# Nanobody mutations against a Dehalococcoidia monooxygenase

A glutamine set between a leucine and a tyrosine on a helix marks the site examined here. The target was an antibiotic biosynthesis monooxygenase from a Dehalococcoidia bacterium, and the binder was a nanobody (VHH). No binder was made or assayed, and all structures and binding effects are predictions.

Target sequence: MIVLIANLKVTEGKGNDVIEAFKEVVPKIRQDPGTVAYNILQAADDPDKITVYEKYENLEALQYHGQTEHFREFGRSTRDLFAGRAEITRYEEVV

Starting nanobody: QVQLQESGGGLVQAGDSLRLSCTTSGSIERIDLTGWFRQAPGEEREFGASINRRGSTFYADSVKGRFTISRDNAKNTVYLQMNSLKAEDTAVYYCAAFTLRRYVFFGMDYYWGQGTQVTVSS

In silico complex, binder last:
């Protein structure tokens, strides 16, 4: 299992726009082979603080996800909503 | 820093086979995937095939059944065996390497080779 947590660098004031864009793409992402979980979290006290929880069966599933047209299109259409690279940490699922 | 060197490209006839090689060197950084992409003139770079550290392989539909990726760990070399070549396989072929440390949210941040030309004439 590959578990990733991505803390996104959202452009100030664009958090709800990011959420709306995710609502369009996440159902397609969840259908990608080997994608176990894909959850978008918005902080209760900061709409611009957005975290993504991602879980994949293996590295091939992660590679597949990154190369789908729906995810690449999401990246192109949302480029102006982000102020920098996401901070991404790999986790081991211990329980 | 990972360095990649491709070899084995050239001019061949339709129906021929070629084997491309990619040798990795430089940093002792752990490589999680090695693979091959290709780029025809005027087109975007297209995924072809990859192999992970455990030897598991993955192929794009356009090459599945005709191309085979393999690895020789003793030589730090990944091969792309290309059979039944067609004119549409004409492209620059790039070796690529990926580490999970270089994962970016909007894609895979590969290390790239300089490319090797494959030209298939009819």

Residues are numbered sequentially along each chain, not by an antibody scheme. Each candidate was built on, and compared with, the best design so far, called the template. The starting nanobody had no reliably modelled binding position.

## 1. p.Phe98Trp

With p.Phe98Trp in CDR3, predicted affinity fell. The mutation enlarged an already bulky aromatic side chain, but neither design could be placed reliably on the target, so no contact explained the loss. The template was kept.

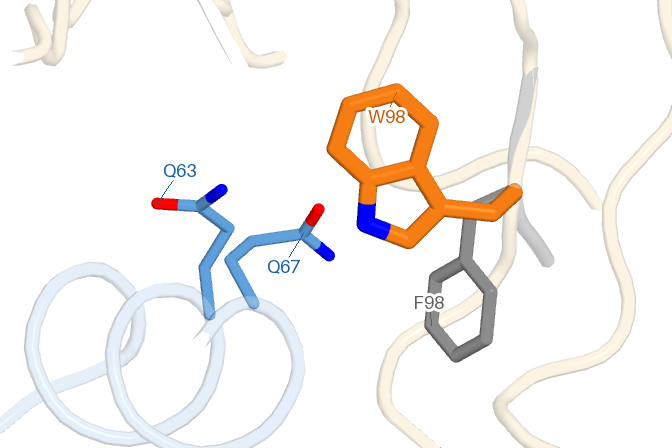
Binder p.Phe98Trp with target Gln63 and Gln67, the old side chain gray, the new one orange and target residues blue. Here and below, any dashes link polar atoms that lie close in one sampled model; the description keeps to bonds found in a majority of the models.

## 2. p.Asn52Asp

The CDR2 mutation p.Asn52Asp left predicted affinity about level. It exchanged a neutral amide for a negative carboxylate of similar shape. The binding position stayed uncertain, and Asn52 was retained.

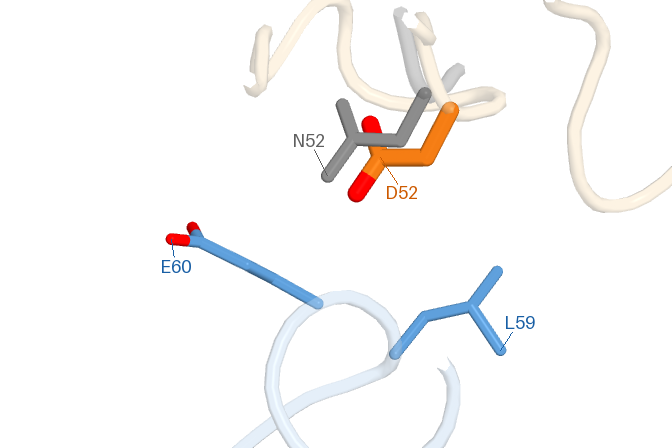
Binder p.Asn52Asp with target Leu59 and Glu60.

## 3. p.Ser50Leu

The candidate carrying p.Ser50Leu in CDR2 came out behind in the prediction and was dropped. Leucine added hydrophobic bulk and removed a hydroxyl capable of hydrogen bonding. Without a dependable model of either complex, the cause remained open.

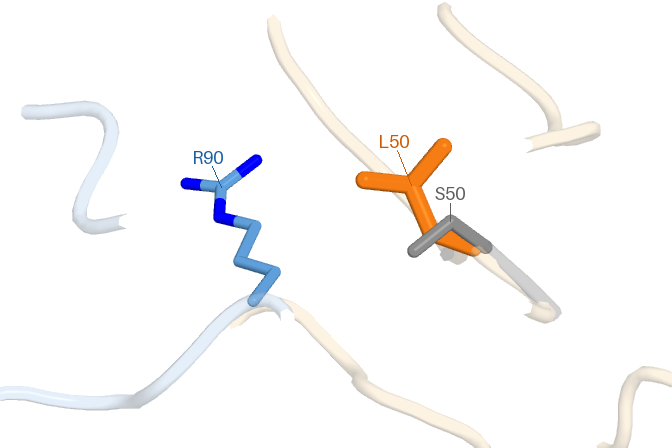
Binder p.Ser50Leu with target Arg90, the old binder overlaid on the new pose.

## 4. p.Ser56Gly/p.Phe58Leu

Combining p.Ser56Gly/p.Phe58Leu in CDR2 made little difference to predicted affinity. Both side chains became smaller, and the nanobody still had no settled position. The result could not distinguish two neutral mutations from two that cancelled, and neither was carried forward.

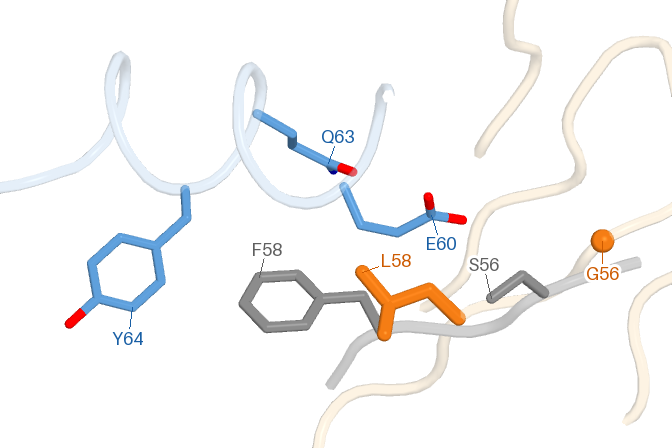
Binder p.Ser56Gly/p.Phe58Leu with target Glu60, Gln63 and Tyr64.

## 5. p.Phe98Gly/p.Val104Thr

With p.Phe98Gly/p.Val104Thr in CDR3, predicted affinity rose, and the pair entered the template. The complex could now be modelled with confidence. Gly98 made no consistent target contact, while Thr104 only grazed target Arg85 and Ile88.

Removing a ring may have let CDR3 settle differently, or threonine's hydroxyl may have suited the neighborhood of an arginine. Neither mutation was tried alone, so the gain belonged to the pair.

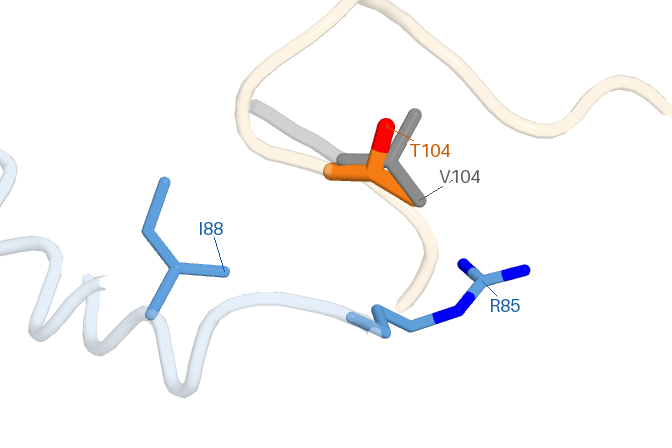
Binder p.Val104Thr with target Arg85 and Ile88.

## 6. p.Asp32Asn/p.Leu100Tyr

Predicted affinity fell sharply with p.Asp32Asn/p.Leu100Tyr, in CDR1 and CDR3 respectively. In the template, Asp32 brushed target Leu59, and Leu100 rested against target Leu59 and Arg90. The candidate could no longer be positioned reliably. Either the lost charge or the larger, more polar tyrosine could have been responsible, and both mutations were discarded.

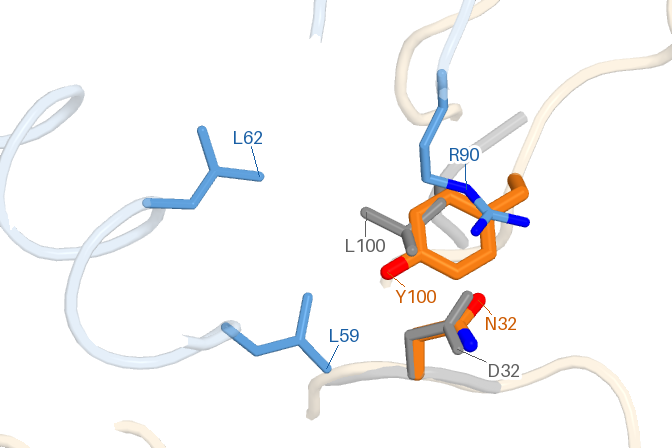
Binder p.Asp32Asn/p.Leu100Tyr overlaid on the template's pose, with target Leu59, Leu62 and Arg90.

## 7. p.Phe58Leu

On its own, p.Phe58Leu in CDR2 finished roughly even with the template in the prediction. Phe58 had lain against target Tyr64, whereas leucine met the adjacent Gln63. Binder Arg30 also came close to the like-charged target Arg90. At this stage one packing contact apparently could substitute for another, and the template stayed unchanged.

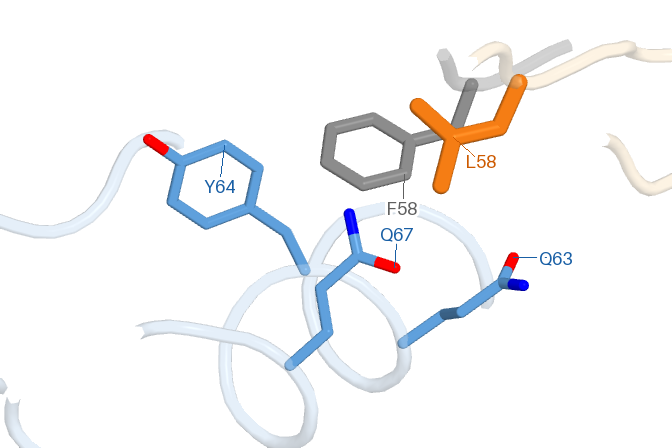
Binder p.Phe58Leu with target Gln63, Tyr64 and Gln67.

## 8. p.Phe106Leu

The CDR3 mutation p.Phe106Leu came out far behind in the prediction. Phe106 had nestled among target Phe71, Phe74, Gly75 and Phe82, an aromatic cluster formed by helix and loop residues. With leucine, the binding position became uncertain. Hydrophobicity alone was evidently insufficient, probably because a smaller, branched side chain could not match a flat ring's fit among other rings. Phe106 was kept.

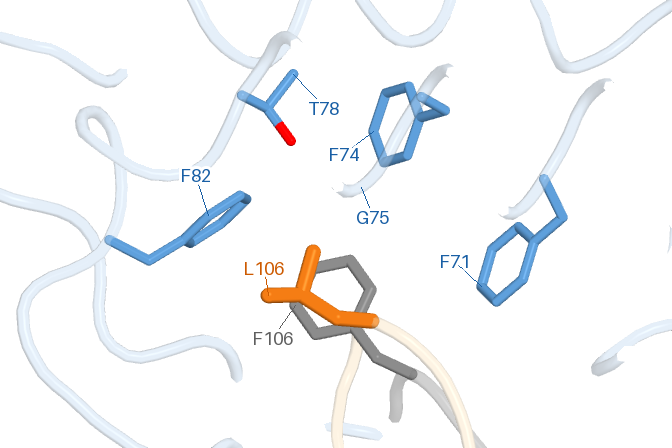
Binder p.Phe106Leu with target Phe71, Phe74, Gly75, Thr78 and Phe82.

## 9. p.Asp32Thr

A large fall in predicted affinity followed p.Asp32Thr in CDR1. The nanobody lost its defined placement, although Asp32 had made only marginal contact with target Leu59. That contact did not explain the result, and the aspartate may instead have supported the binder's loop conformation. Both candidates lacking it had fared badly, though only this one isolated the position. Asp32 stayed.

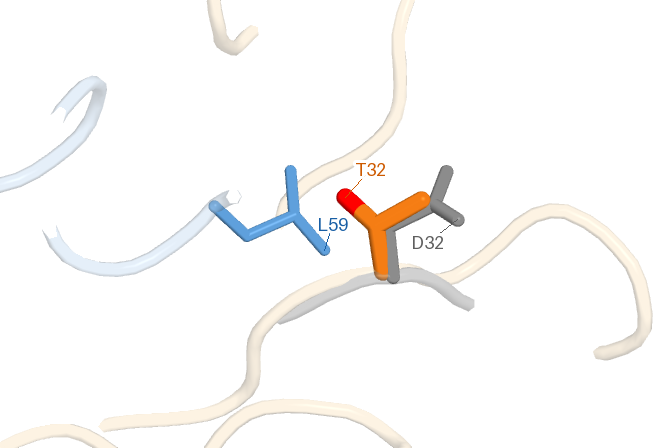
Binder p.Asp32Thr overlaid on the template's pose, with target Leu59.

## 10. p.Met108Phe

The CDR3 mutation p.Met108Phe raised predicted affinity substantially and joined the template. Met108 had no persistent target contact, and phenylalanine only just reached target Leu59. Elsewhere, binder Arg54 settled against target Glu60, while binder Tyr103 left target Ile88.

These modest changes hardly accounted for so large a gain. The rigid ring may have braced the binding loops better than the flexible methionine.

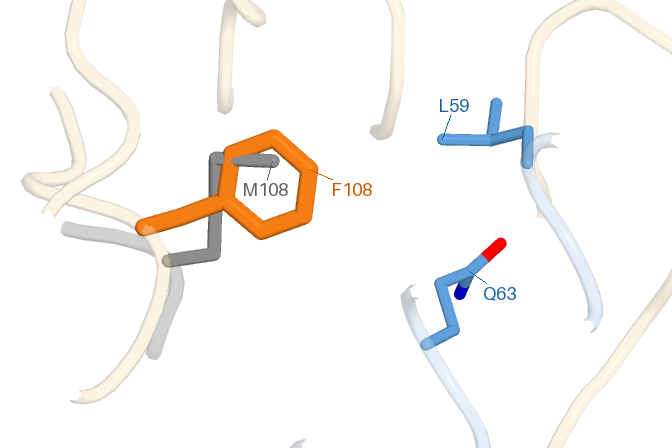
Binder p.Met108Phe with target Leu59 and Gln63.

## 11. p.Asn52Thr

With p.Asn52Thr in CDR2, the candidate came out behind in the prediction. Asn52 had contacted target Leu59 and hydrogen-bonded to target Glu60 and Gln63. Threonine lay against Leu59 and Glu60 and kept the Glu60 bond, but lost the bond to Gln63. Binder Arg54 also parted from Glu60. The longer amide, with separate donor and acceptor groups, seemed better able to bridge these helix residues, and it was retained.

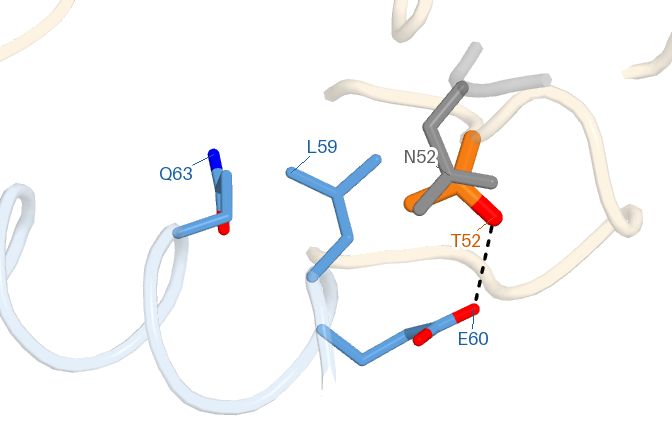
Binder p.Asn52Thr with target Leu59, Glu60 and Gln63.

## 12. p.Phe58Leu

On the template containing Phe108, p.Phe58Leu lowered predicted affinity. Phenylalanine had rested on target Gln67, while leucine contacted target Gln63 and Tyr64. Binder Glu44 gained salt bridges to target Arg72 and Arg76, but binder Asn52 lost its hydrogen bond to Gln63 and binder Arg54 left target Glu60. The new charge pairs apparently did not compensate for a loosened CDR2, and the candidate was dropped.

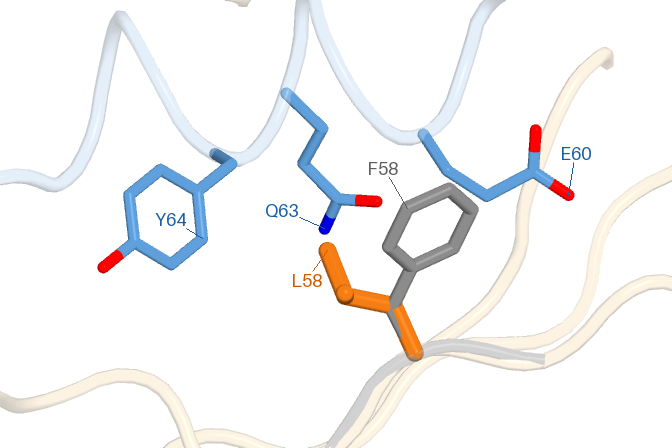
Binder p.Phe58Leu with target Glu60, Gln63 and Tyr64, the old binder overlaid on the new pose.

## 13. p.Ser56Gly

The single CDR2 mutation p.Ser56Gly came out ahead in the prediction and was adopted. Ser56 had touched and hydrogen-bonded to target Glu60. Glycine instead formed a backbone hydrogen bond to target Gln63, and binder Ser50 gained one to the same residue.

Glycine's small size and conformational freedom plausibly let the loop fit more closely around Gln63. No such benefit had appeared when it accompanied p.Phe58Leu in the starting design.

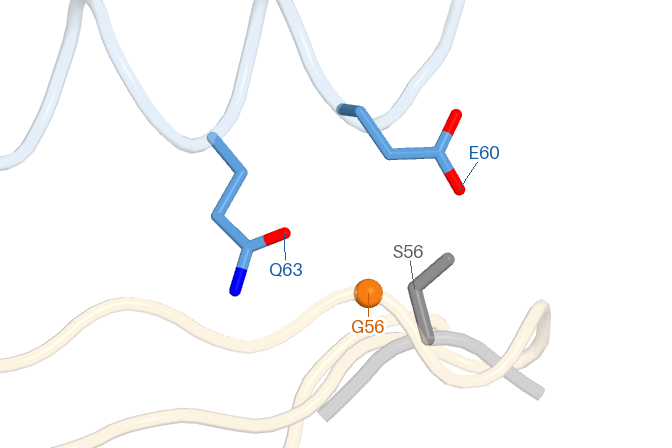
Binder p.Ser56Gly with target Glu60 and Gln63.

## 14. p.Phe58Leu

With Gly56 in place, p.Phe58Leu caused a steep fall in predicted affinity. Phe58 had spanned target Gln63, Tyr64 and Gln67. Leucine kept Gln63 and Tyr64 but exchanged Gln67 for Glu60. Binder Ser50 lost its backbone bond to Gln63 and its bond to Gln67, and binder Asn52 lost its bond to Gln63.

Binder Glu44, Phe47 and Phe105 gained contacts with target Arg72, Gln63 and Phe71, respectively, without rescuing the candidate. The once-neutral mutation had grown more costly as the template improved, suggesting that the ring supported the developing CDR2 hydrogen-bond network. Phe58 was retained.

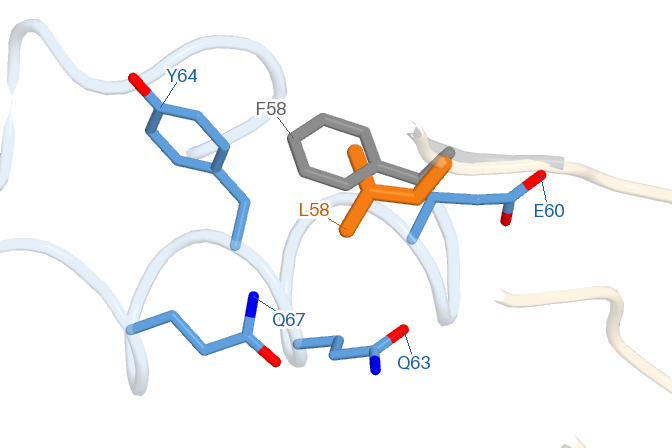
Binder p.Phe58Leu with target Glu60, Gln63, Tyr64 and Gln67, the old binder overlaid on the new pose.

## 15. p.Tyr110Leu

The candidate with p.Tyr110Leu in CDR3 came out far behind in the prediction and was set aside. Tyr110 had hydrogen-bonded to target Gln67, which a leucine side chain cannot do, and the modelled placement became unreliable. Because hydroxyl and ring were removed together, their contributions could not be separated.

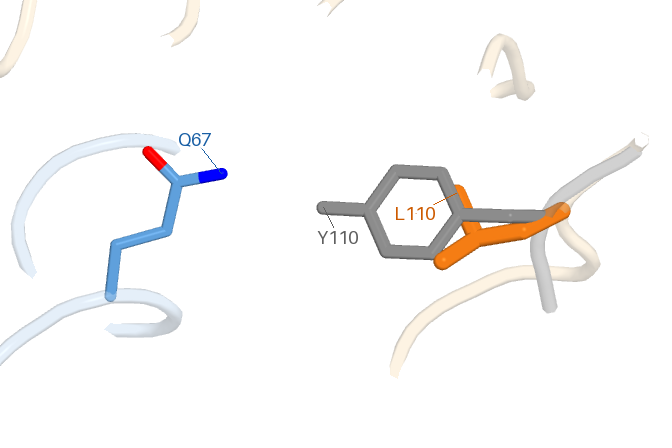
Binder p.Tyr110Leu overlaid on the template's pose, with target Gln67.

## 16. p.Phe58Val

Predicted affinity also fell heavily with p.Phe58Val in CDR2. Valine contacted target Gln63 and Tyr64 but no longer Gln67. Binder Ser50 lost its bond to Gln67, and binder Arg53 and Arg54 left target Leu59 and Glu60, respectively.

A salt bridge from binder Glu44 to target Arg76 and a backbone bond from binder Arg45 to target Arg72 did not offset this. Like leucine, valine appeared too small to hold this template's CDR2 arrangement, and it was not adopted.

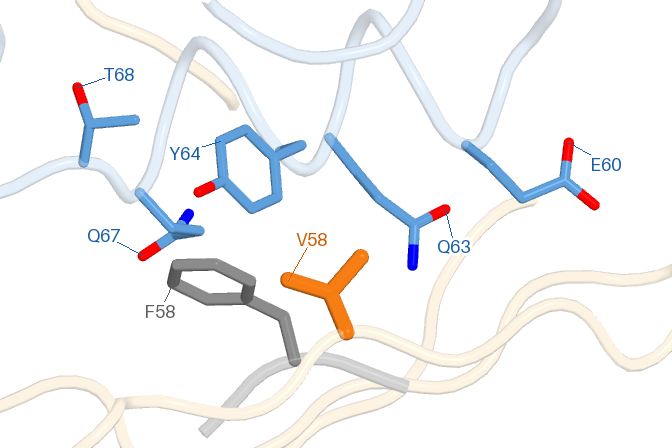
Binder p.Phe58Val with target Glu60, Gln63, Tyr64, Gln67 and Thr68.

## The final design

The best design was candidate 13, carrying p.Ser56Gly/p.Phe98Gly/p.Val104Thr/p.Met108Phe. It came out far ahead of the starting nanobody in the prediction, with a confidently modelled interface.

Final nanobody: QVQLQESGGGLVQAGDSLRLSCTTSGSIERIDLTGWFRQAPGEEREFGASINRRGGTFYADSVKGRFTISRDNAKNTVYLQMNSLKAEDTAVYYCAAGTLRRYTFFGFDYYWGQGTQVTVSS

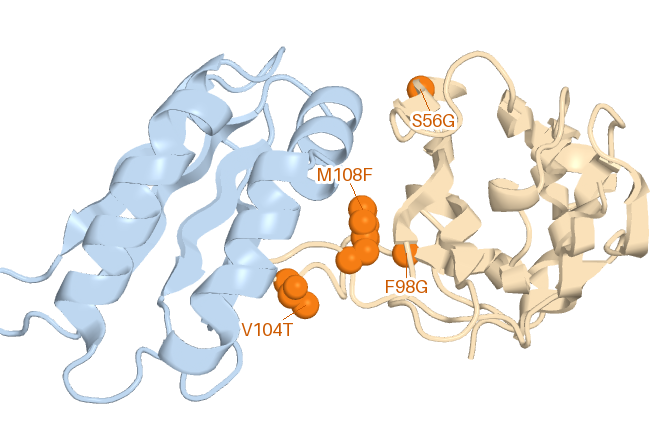
The final complex, with the target pale blue, the binder pale orange and side chains differing from the start as orange spheres.

## What the predictions favored

Along the target's helical stretch from Leu59 to Gln67, the predictions favored a close fit rich in hydrogen bonds. Binder Ser50, Asn52 and the backbone of Gly56 converged on Gln63, while Ser50 and Tyr110 bonded to Gln67. Asn52 and a salt bridge from Arg54 engaged Glu60. This surface suited small polar residues and glycine, supported by an aromatic ring at binder position 58.

The target's hydrophobic region suited aromatic CDR3 side chains. Binder Phe106 sat among target Phe71, Phe74 and Phe82, binder Phe105 met target Ala6, Leu8, Phe22 and Val52, and binder Tyr103 covered target Leu4 and Leu62. Nearby, binder Leu100 lay against target Arg90 and binder Asp109 paired with target Arg85. Of these positions, only 106 was tested alone.

The predictions also favored Asp32, Phe108 and the Gly98/Thr104 pair, despite their scant target contact. They disfavored smaller aliphatic replacements for Phe58, Phe106 or Tyr110, threonine at positions 32 or 52, and trading CDR2 contacts for salt bridges from the framework.